This site on the Mce-associated membrane protein from Aeromicrobium sp. Root495 mixes two kinds of chemistry. Aliphatic and aromatic side chains from its helices and strands lie among charges of both signs, so a binder has to cover nonpolar surface without burying a charged group that has no partner. The binder examined here is an antibody Fv. Its structures and outcomes are all computed, and none has been measured.

The target sequence, possibly a single domain of the protein, is: MLANVAFLVVQDPSADALSEDEQTALTSAEARVGAMLTFSHSDLQADLSVARSNATGSFQKKYSRLLDSIVASSAGREKVTTRSVVTSAGVERTRGSSVTVLALVRSTTTVGSRKPAAEQLQLRVTLRPVQGQWLISDLRPI

The starting Fv is: VH: QVQLVQSGAEVAKPGTSVKLSCKASGYTSILSYVQWVKQRPGQGLEWIGTIRLLDDRTGYAQKFQGKATLTADKSSKTVYMHLSSLASEDSAVYYCARNDYPAVFSYIYWGQGTSVTVSS VL: DIVMTQSHLSMSTSLGDPVSITCKASQDIGVFLAWYQQKPGQSPRRLIYSALFHAIGVPDRFTGSGAGTDFTFTISSVQAEDLAVYYCQQYFSLRWTFGGGTKLEIK

Predicted structure:
């Protein structure tokens, strides 16, 4: 059972408890990352609108261009639905007003009527406060 | 973590064939493609073809039609490329690469390459 | 097939200076473009995907920009380990095509 050794090695037992901001950012990452990576062929425009609303800053502009390109390339293609849920997350660090979260995400994809397939993503998520909400300012695979 | 391990170097005579392999771990995506790329010494990267792992559909560059054949064995997580009628221009390093497409991220993993030498 | 053109076969630069490498697609490919670094005897290493995003473990000095047909790869401050051949690659189509490569050299 070697799968869990890496998580135990990176923990710091002397680390302080999460601040209120860190707890709020962590909870926001858990909800928003799943939404950003969840798309249904039947509601694609609505899902993309929700995905864009979870992001901020220059990342939001890059992410929006990626989503537009996906829509433009999808005509006449097979129907794809992806469901994503954060299964585990933790705060990596806080720098000024930005909070960085490491997240494990289970992503399940269905193409047409075929059997769904699942995979696990490992993501680094950076969040910033924007008008009382913690939005995603960077999202990268690790 | 996905790793792609390709089969070892091949030395072959002109007119014969070789079968190269590309084995992956972590093979779970419903929309995975395995791509094959050729690179001759001192040359650029040249796409050979792809196989879609969902249903084994294939596509090839025109110059490799009839030269390369891609197959998959999903139980062993291995994709094969058969190169036929070997000639000196087939001497190259052959890379496999895997695309995994969850909706937003496009993960691409490269194998280490397999050297093929066609000796006269 | 989609033709990818890197107009410079080589570029000379000084350590610490910025450098930009360009790539042009023969049709609109959205942001479905990757940039690779390749050193002799090594597999290509992907630095940038979707024209704009860093691959795993890629330093911030590497950036990508562009969309549609015109793409740029920039190293903000060239270091000795950055001397390599750089390729662009479109993956808008499953029929991948690569630029001819641009070799980065020191003056």
């Amino acid at each position: 059972m070697l799968a869990n050794v890496a998580f135990l090695v990176v923990q710091d037992p002397s680390a302080d408890a999460l601040s209120e901001d860190e707890q709020t950012a962590l909870t926001s990452a858990e909800a928003r990352v799943g939404a950003m990576l969840t798309f249904s062929h039947s509601d694609l425009q609505a899902d993309l609108s929700v995905a864009r609303s979870n992001a901020t800053g220059s990342f939001q502009k890059k992410y929006s261009r990626l989503l537009d390109s996906i829509v433009a390339s999808s005509a006449g293609r097979e129907k794809v639905t992806t469901r994503s849920v954060v299964t585990s997350a933790g705060v990596e660090r806080t720098r000024g007003s930005s909070v960085t979260v490491l997240a494990l995400v289970r992503s399940t994809t269905t193409v047409g009527s075929r059997k769904p397939a699942a995979e696990q993503l490992q993501l680094r998520v950076t969040l910033r406060p924007v008008q009382g909400q913690w939005l995603i300012s960077d999202l990268r695979p690790i | 973590q996905v790793q792609l391990v390709q089969s070892g170097a091949e030395v072959a005579k002109p007119g014969t064939s070789v079968k190269l392999s590309c084995k992956a771990s972590g093979y779970t995506s419903i929309l995975s493609y395995v791509q094959w790329v050729k690179q001759r010494p001192g040359q650029g990267l040249e796409w050979i073809g792809t196989i879609r792992l969902l249903d084994d559909r294939t596509g090839y560059a025109q110059k490799f039609q009839g030269k390369a054949t891609l197959t998959a064995d999903k139980s062993s997580k291995t994709v094969y490329m058969h190169l036929s009628s070997l000639a000196s221009e087939d001497s190259a390093v052959y890379y496999c690469a895997r695309n995994d497409y969850p909706a937003v991220f496009s993960y691409i993993y490269w194998g280490q390459g397999t050297s093929v030498t066609v000796s006269s | 097939d989609i033709v990818m053109t890197q107009s410079h076969l080589s570029m000379s630069t000084s350590l610490g200076d910025p450098v930009s490498i360009t790539c042009k697609a023969s049709q609109d490919i959205g942001v479905f473009l990757a940039w690779y670094q390749q050193k002799p005897g090594q597999s290509p290493r992907r630095l940038i995907y979707s024209a704009l995003f860093h691959a795993i473990g890629v330093p911030d000095r590497f950036t990508g920009s562009g969309a549609g047909t015109d793409f740029t790869f920039t190293i903000s401050s060239v270091q000795a380990e950055d001397l390599a051949v750089y390729y662009c690659q479109q993956y808008f189509s499953l029929r991948w095509t690569f630029g001819g490569g641009t070799k980065l050299e020191i003056k």

Residues are numbered sequentially along each chain, not by an antibody scheme. H: and L: mark the binder's heavy and light chains, and target residues have no prefix. Each mutant is made from, and compared with, the best design so far, called the template.

In the starting model, CDR-H3 lays H:V104, H:F105 and H:Y107 against a nonpolar patch that includes L37, Y63, L121, L123, L139 and P141. CDR-H1 covers T109 and V111, while CDR-H2 pairs with E78 and R114. The light chain rests on the helical stretch from F59 to I70 and reaches R140 through a salt bridge from the framework residue L:D60.

Introduced into the binder, H:F105->L gives a lower predicted affinity. The CDR-H3 phenylalanine lies against L37, L123, L139 and P141, whereas the mutant cannot be placed on the target with confidence. Leucine is also hydrophobic, but it may be too small to span a patch that suits a broad, flat ring.

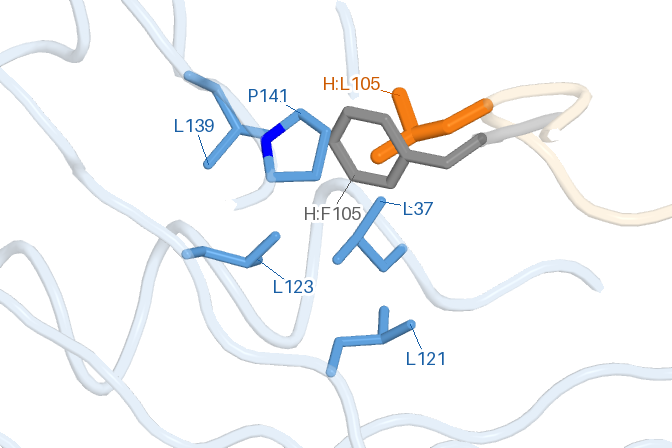
H:F105->L beside L37, L121, L123, L139 and P141, with the old side chain in gray, the new one in orange and target residues in blue. These views use one predicted model apiece and draw its polar contacts as dashes; the discussion ignores those that don't recur across predictions.

Following H:S29->E and H:V104->S, the complex is predicted to be much less stable. In the template, H:S29 of CDR-H1 only grazes A117 and E119, and H:V104 contacts L37 and Y63. No reliable model of the mutant complex emerges. A glutamate might repel E119, and a serine would put a hydroxyl on nonpolar surface, but the two effects cannot be separated.

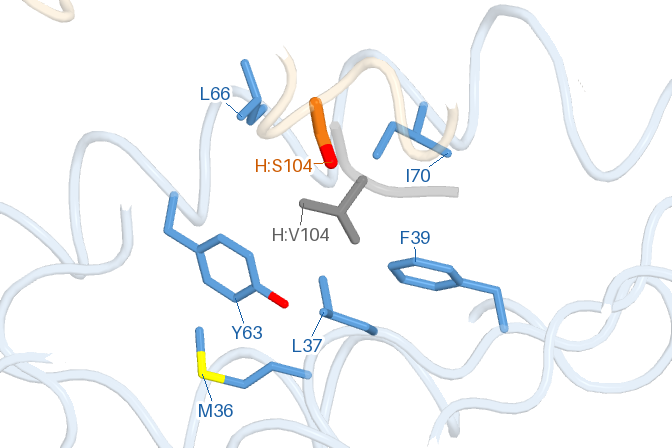
H:V104->S with M36, L37, F39, Y63, L66 and I70.

When H:V104->G is put into the binder alone, predicted affinity falls steeply. Glycine has no side chain to offer L37 and Y63, and the binding geometry becomes uncertain. Nonpolar bulk thus seems necessary here, although the added flexibility of the loop could also contribute.

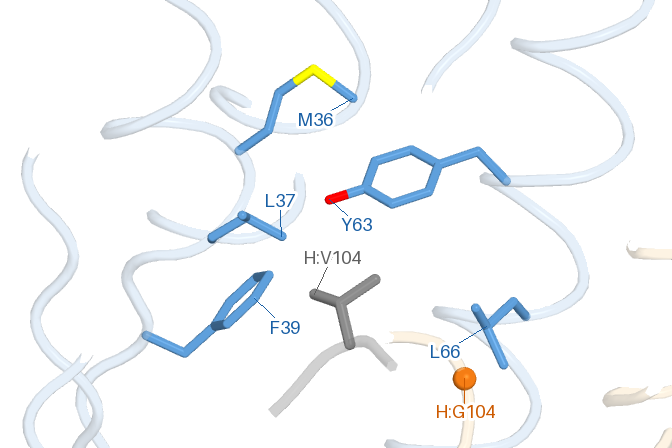
H:V104->G, laid onto the earlier design's pose, with M36, L37, F39, Y63 and L66.

The pair H:R52->K and H:F105->Y weakens predicted affinity. H:R52 in CDR-H2 forms a salt bridge with E78, close to the like charge of R114. Lysine keeps the charge but has less reach and fewer hydrogen-bond donors, while tyrosine brings a hydroxyl into the patch around L123 and L139. Either could be costly, and the mutant's pose is too uncertain to tell which.

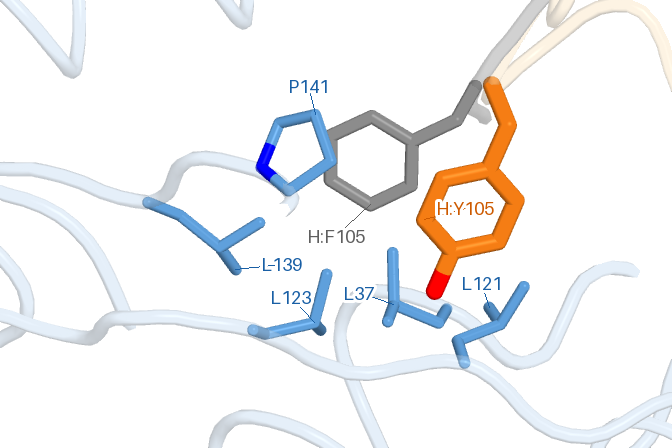
H:F105->Y with L37, L121, L123, L139 and P141.

In the presence of H:Y107->F and L:F32->Y, modelled binding appears greatly diminished. One mutation removes a hydroxyl from the ring that meets L121 and P141, and the other adds one to the CDR-L1 ring lying on S69 and I70. The mutant yields no dependable structure, so the large effect of these small changes remains unexplained.

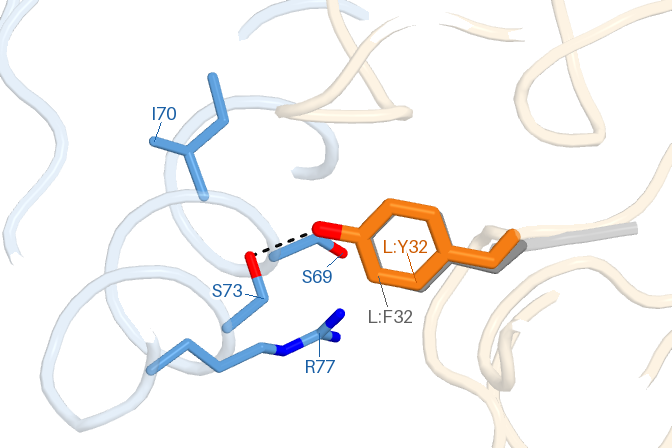
L:F32->Y with S69, I70, S73 and R77.

Introduced on its own, H:Y107->R gives an improved predicted affinity. The tyrosine's packing against L121 and P141 is replaced by a salt bridge with E119. In the starting design that glutamate lies near another acid, H:D100, so a positive charge plausibly relieves an unfavorable spot. This mutant becomes the template.

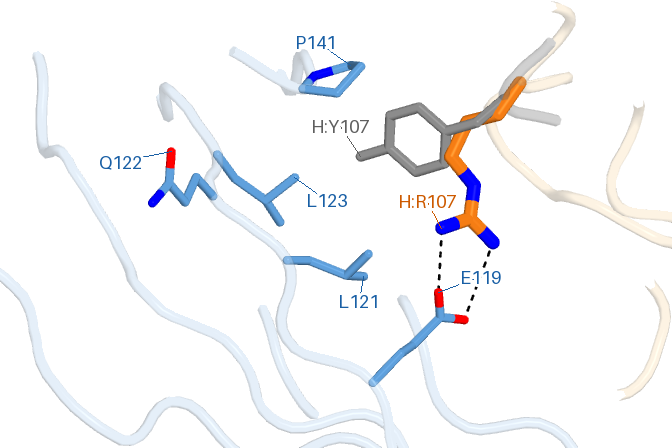
H:Y107->R with E119, L121, Q122, L123 and P141.

Following L:V31->A, the computed complex is far less stable. This CDR-L1 valine leans on R65 and L66, and its backbone hydrogen-bonds to S69. With alanine, the Fv finds no well-defined position. Since the backbone groups are still available, the likelier cause is the lost pair of methyl groups, which may hold the loop against the helix.

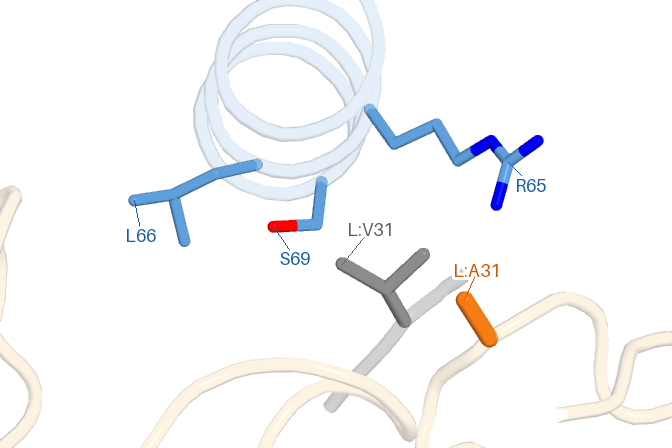
L:V31->A with R65, L66 and S69.

When H:R107->I is put into the binder, predicted affinity drops sharply. Isoleucine cannot form the salt bridge to E119, and the docking is no longer reliable. Hydrophobicity alone is evidently not enough at this position, where the long arginine and the earlier tyrosine both carry a polar tip.

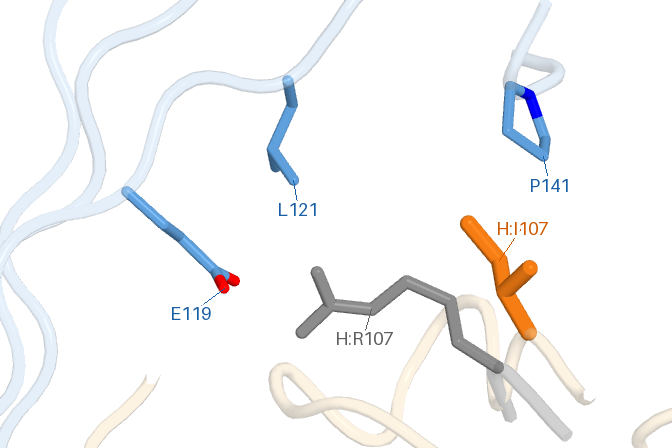
H:R107->I with E119, L121 and P141.

Together, H:Y101->Q and L:G30->V greatly weaken predicted affinity. The original residues only brush the target, H:Y101 at S73 and L:G30 at S69, and the mutant has no trustworthy pose, so contacts do not explain the loss. A branched residue in place of glycine might strain CDR-L1, or the tyrosine might support CDR-H3.

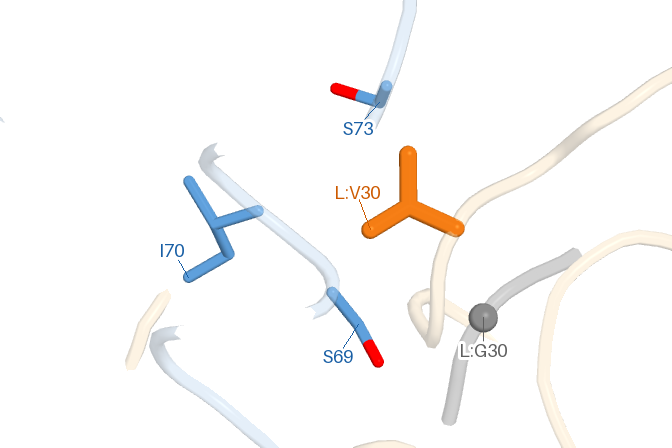
L:G30->V with S69, I70 and S73.

In the presence of L:H54->D and L:I56->Y, both in CDR-L2, modelled binding appears essentially unaffected. Position 54 goes from a marginal contact with R140 to a backbone hydrogen bond with it, and packing at position 56 moves from P141 to I142. H:V104 also picks up L66. This edge of the interface seems to accept different chemistry without net benefit, and neither mutation is kept.

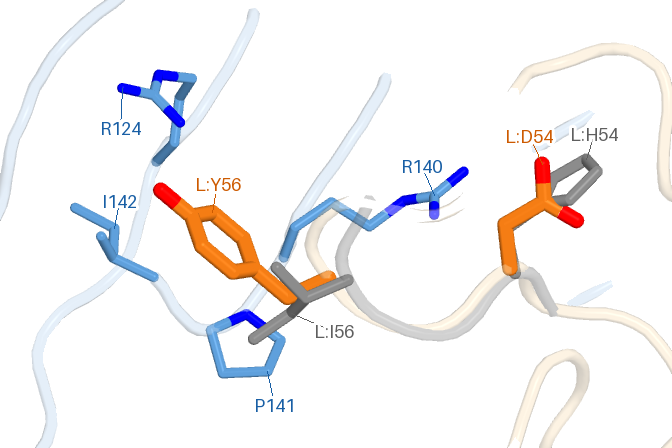
L:H54->D and L:I56->Y with R124, R140, P141 and I142.

Introduced together, H:Y33->E and L:L52->A give a higher predicted affinity. Position 33 of CDR-H1 makes no persistent target contact as either residue. In CDR-L2, the leucine touches K62 and R65, and the alanine retains only K62. H:I30 also loses T109, and L:F53 loses F59. These losses do not account for a gain. A smaller side chain may ease crowding beside the helix, or the glutamate may act indirectly. Both mutations enter the template.

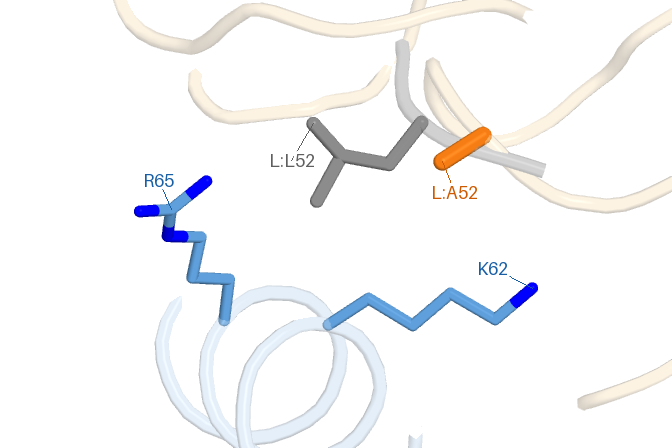
L:L52->A with K62 and R65.

Following H:P102->L and H:V104->I, the complex is predicted to be much more stable. The proline has no lasting contact with the target, whereas leucine reaches S107, E119 and L121. Isoleucine meets the same residues as valine does in the current template (L37, F39, Y63 and L66) with one more carbon. Nearby, H:A103 gains L37, H:F105 gains L121 and H:I30 recovers T109.

The salt bridge from H:R107 to E119 disappears, but so does the close approach of H:D100 to that acid. CDR-H3 appears to exchange a charged arrangement for more continuous nonpolar packing, though neither mutation can be credited alone. Both are carried forward.

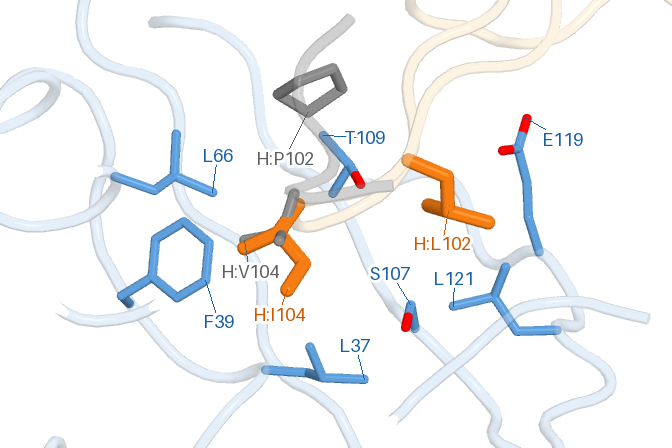
H:P102->L and H:V104->I with L37, F39, L66, S107, T109, E119 and L121.

When H:S29->G and L:F53->L are put into the binder, predicted affinity falls a long way. In this template H:S29 donates a hydrogen bond to E119, which glycine scarcely reaches. The leucine in CDR-L2 keeps the ring's contacts with K62 and L66 and adds R65. The Fv shifts, however, breaking the salt bridge between H:D55 and R114 and drawing L:V31 off L66. New contacts with E78, I70 and L66 apparently do not compensate, and either mutation could be responsible.

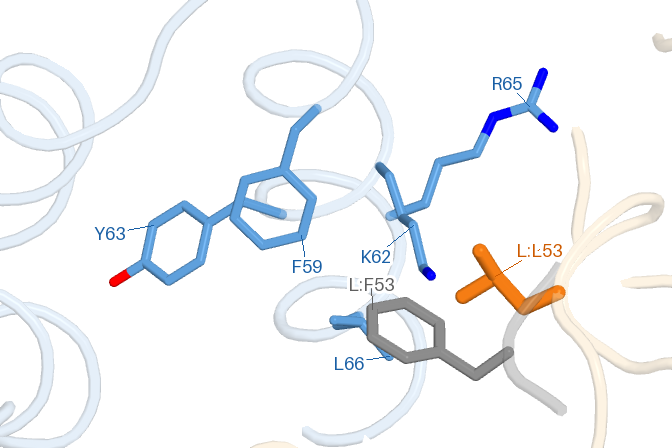
L:F53->L with F59, K62, Y63, R65 and L66.

By itself, H:S29->Y severely weakens predicted affinity. The ring lies against E119 in place of the serine's hydrogen bond. H:R107 regains its salt bridge and L:F53 reaches Y63, but H:D55 parts from R114 and H:L102 from S107. A small hydrogen-bond donor seems to fit beside E119, where a bulky ring disturbs the neighboring loops.

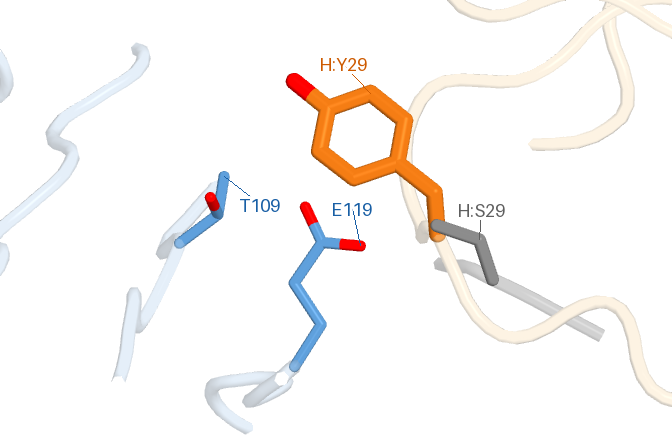
H:S29->Y with T109 and E119.

In the presence of H:F105->L, now made in the current template, modelled binding again appears diminished. Leucine holds L37, L139 and P141 but falls short of L121 and L123, which supports the earlier inference that the ring's breadth matters. H:L31 also loses V111. The return of the H:R107 salt bridge and a contact between L:S50 and L66 do not make up the difference.

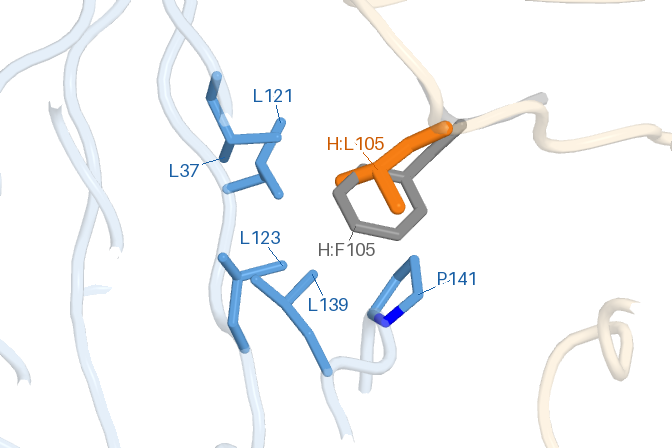
H:F105->L with L37, L121, L123, L139 and P141.

Introduced together, H:S29->Y and H:F105->Y give a strongly compromised predicted affinity. Position 29 again trades its hydrogen bond to E119 for packing. H:Y105 keeps L37, L121, L123 and P141, and replaces packing on L139 with a hydrogen bond to that residue's backbone. Because H:S29->Y causes a large loss alone, the effect of H:Y105 is unclear, except that it does not rescue the mutant.

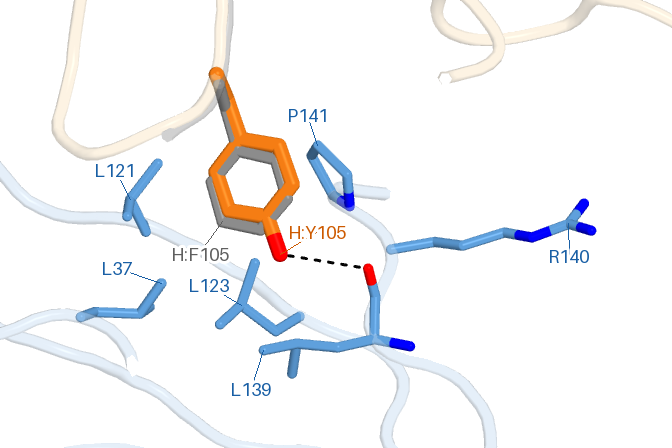
H:F105->Y with L37, L121, L123, L139, R140 and P141.

Following H:R52->Y and H:D55->T, the computed complex is much less stable. Both CDR-H2 salt bridges are lost: the tyrosine has no consistent target contact, and the threonine hardly meets R114. L:F32 also leaves I70. The like-charge pairing of H:R52 and R114 is removed and H:Y27 gains a hydrogen bond to E119, but these seem poor substitutes for complementary charges at E78 and R114.

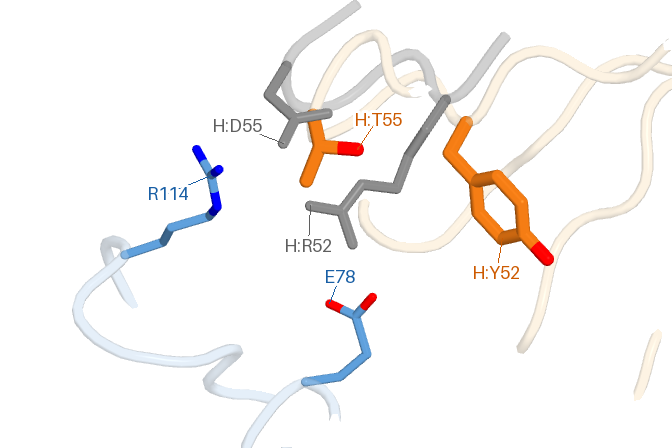
H:R52->Y and H:D55->T with E78 and R114.

The best design overall carries H:Y33->E, H:P102->L, H:V104->I, H:Y107->R and L:L52->A. Its interface is modelled with confidence, and it is predicted to bind far better than the starting Fv.

Its sequence is: VH: QVQLVQSGAEVAKPGTSVKLSCKASGYTSILSEVQWVKQRPGQGLEWIGTIRLLDDRTGYAQKFQGKATLTADKSSKTVYMHLSSLASEDSAVYYCARNDYLAIFSRIYWGQGTSVTVSS VL: DIVMTQSHLSMSTSLGDPVSITCKASQDIGVFLAWYQQKPGQSPRRLIYSAAFHAIGVPDRFTGSGAGTDFTFTISSVQAEDLAVYYCQQYFSLRWTFGGGTKLEIK

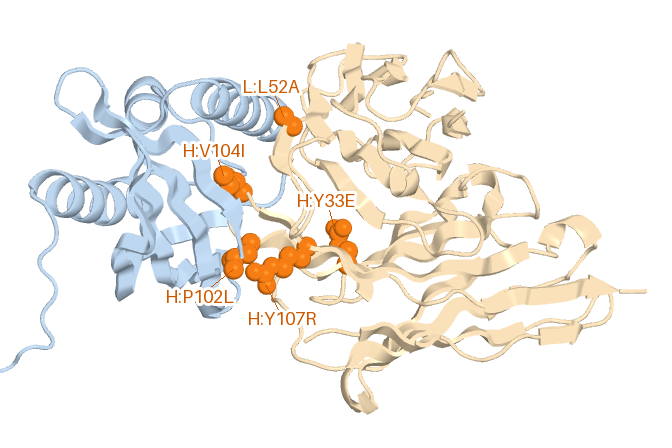
The whole final complex, with the target in pale blue, the binder in pale orange and the side chains that differ from the start as orange spheres.

The predictions favor a binder whose CDR-H3 fills the nonpolar patch. That means a phenylalanine at H:105 spanning L37, L121, L123, L139 and P141, a branched aliphatic residue at H:104 against L37, F39, Y63 and L66, and, alongside isoleucine there, a leucine at H:102 reaching the strands. Arginine is the preferred residue among those tried at H:107, although its salt bridge does not persist in the final model. Around this core they favor a small hydrogen-bond donor at H:29 for E119, and the charged pair H:R52 and H:D55 opposite E78 and R114. On the light chain, L:V31 should keep its hold on R65 and L66, and the best design retains the rings of L:F32 and L:F53, although neither is tested alone. Alanine at L:52 is favored in combination with H:E33, while L:54 and L:56 appear more tolerant.

The predictions disfavor shrinking H:104, H:105 or L:31, placing a bulky ring at H:29 or isoleucine at H:107, and neutralizing the CDR-H2 pair. Contacts gained elsewhere do not make up for such changes in these models.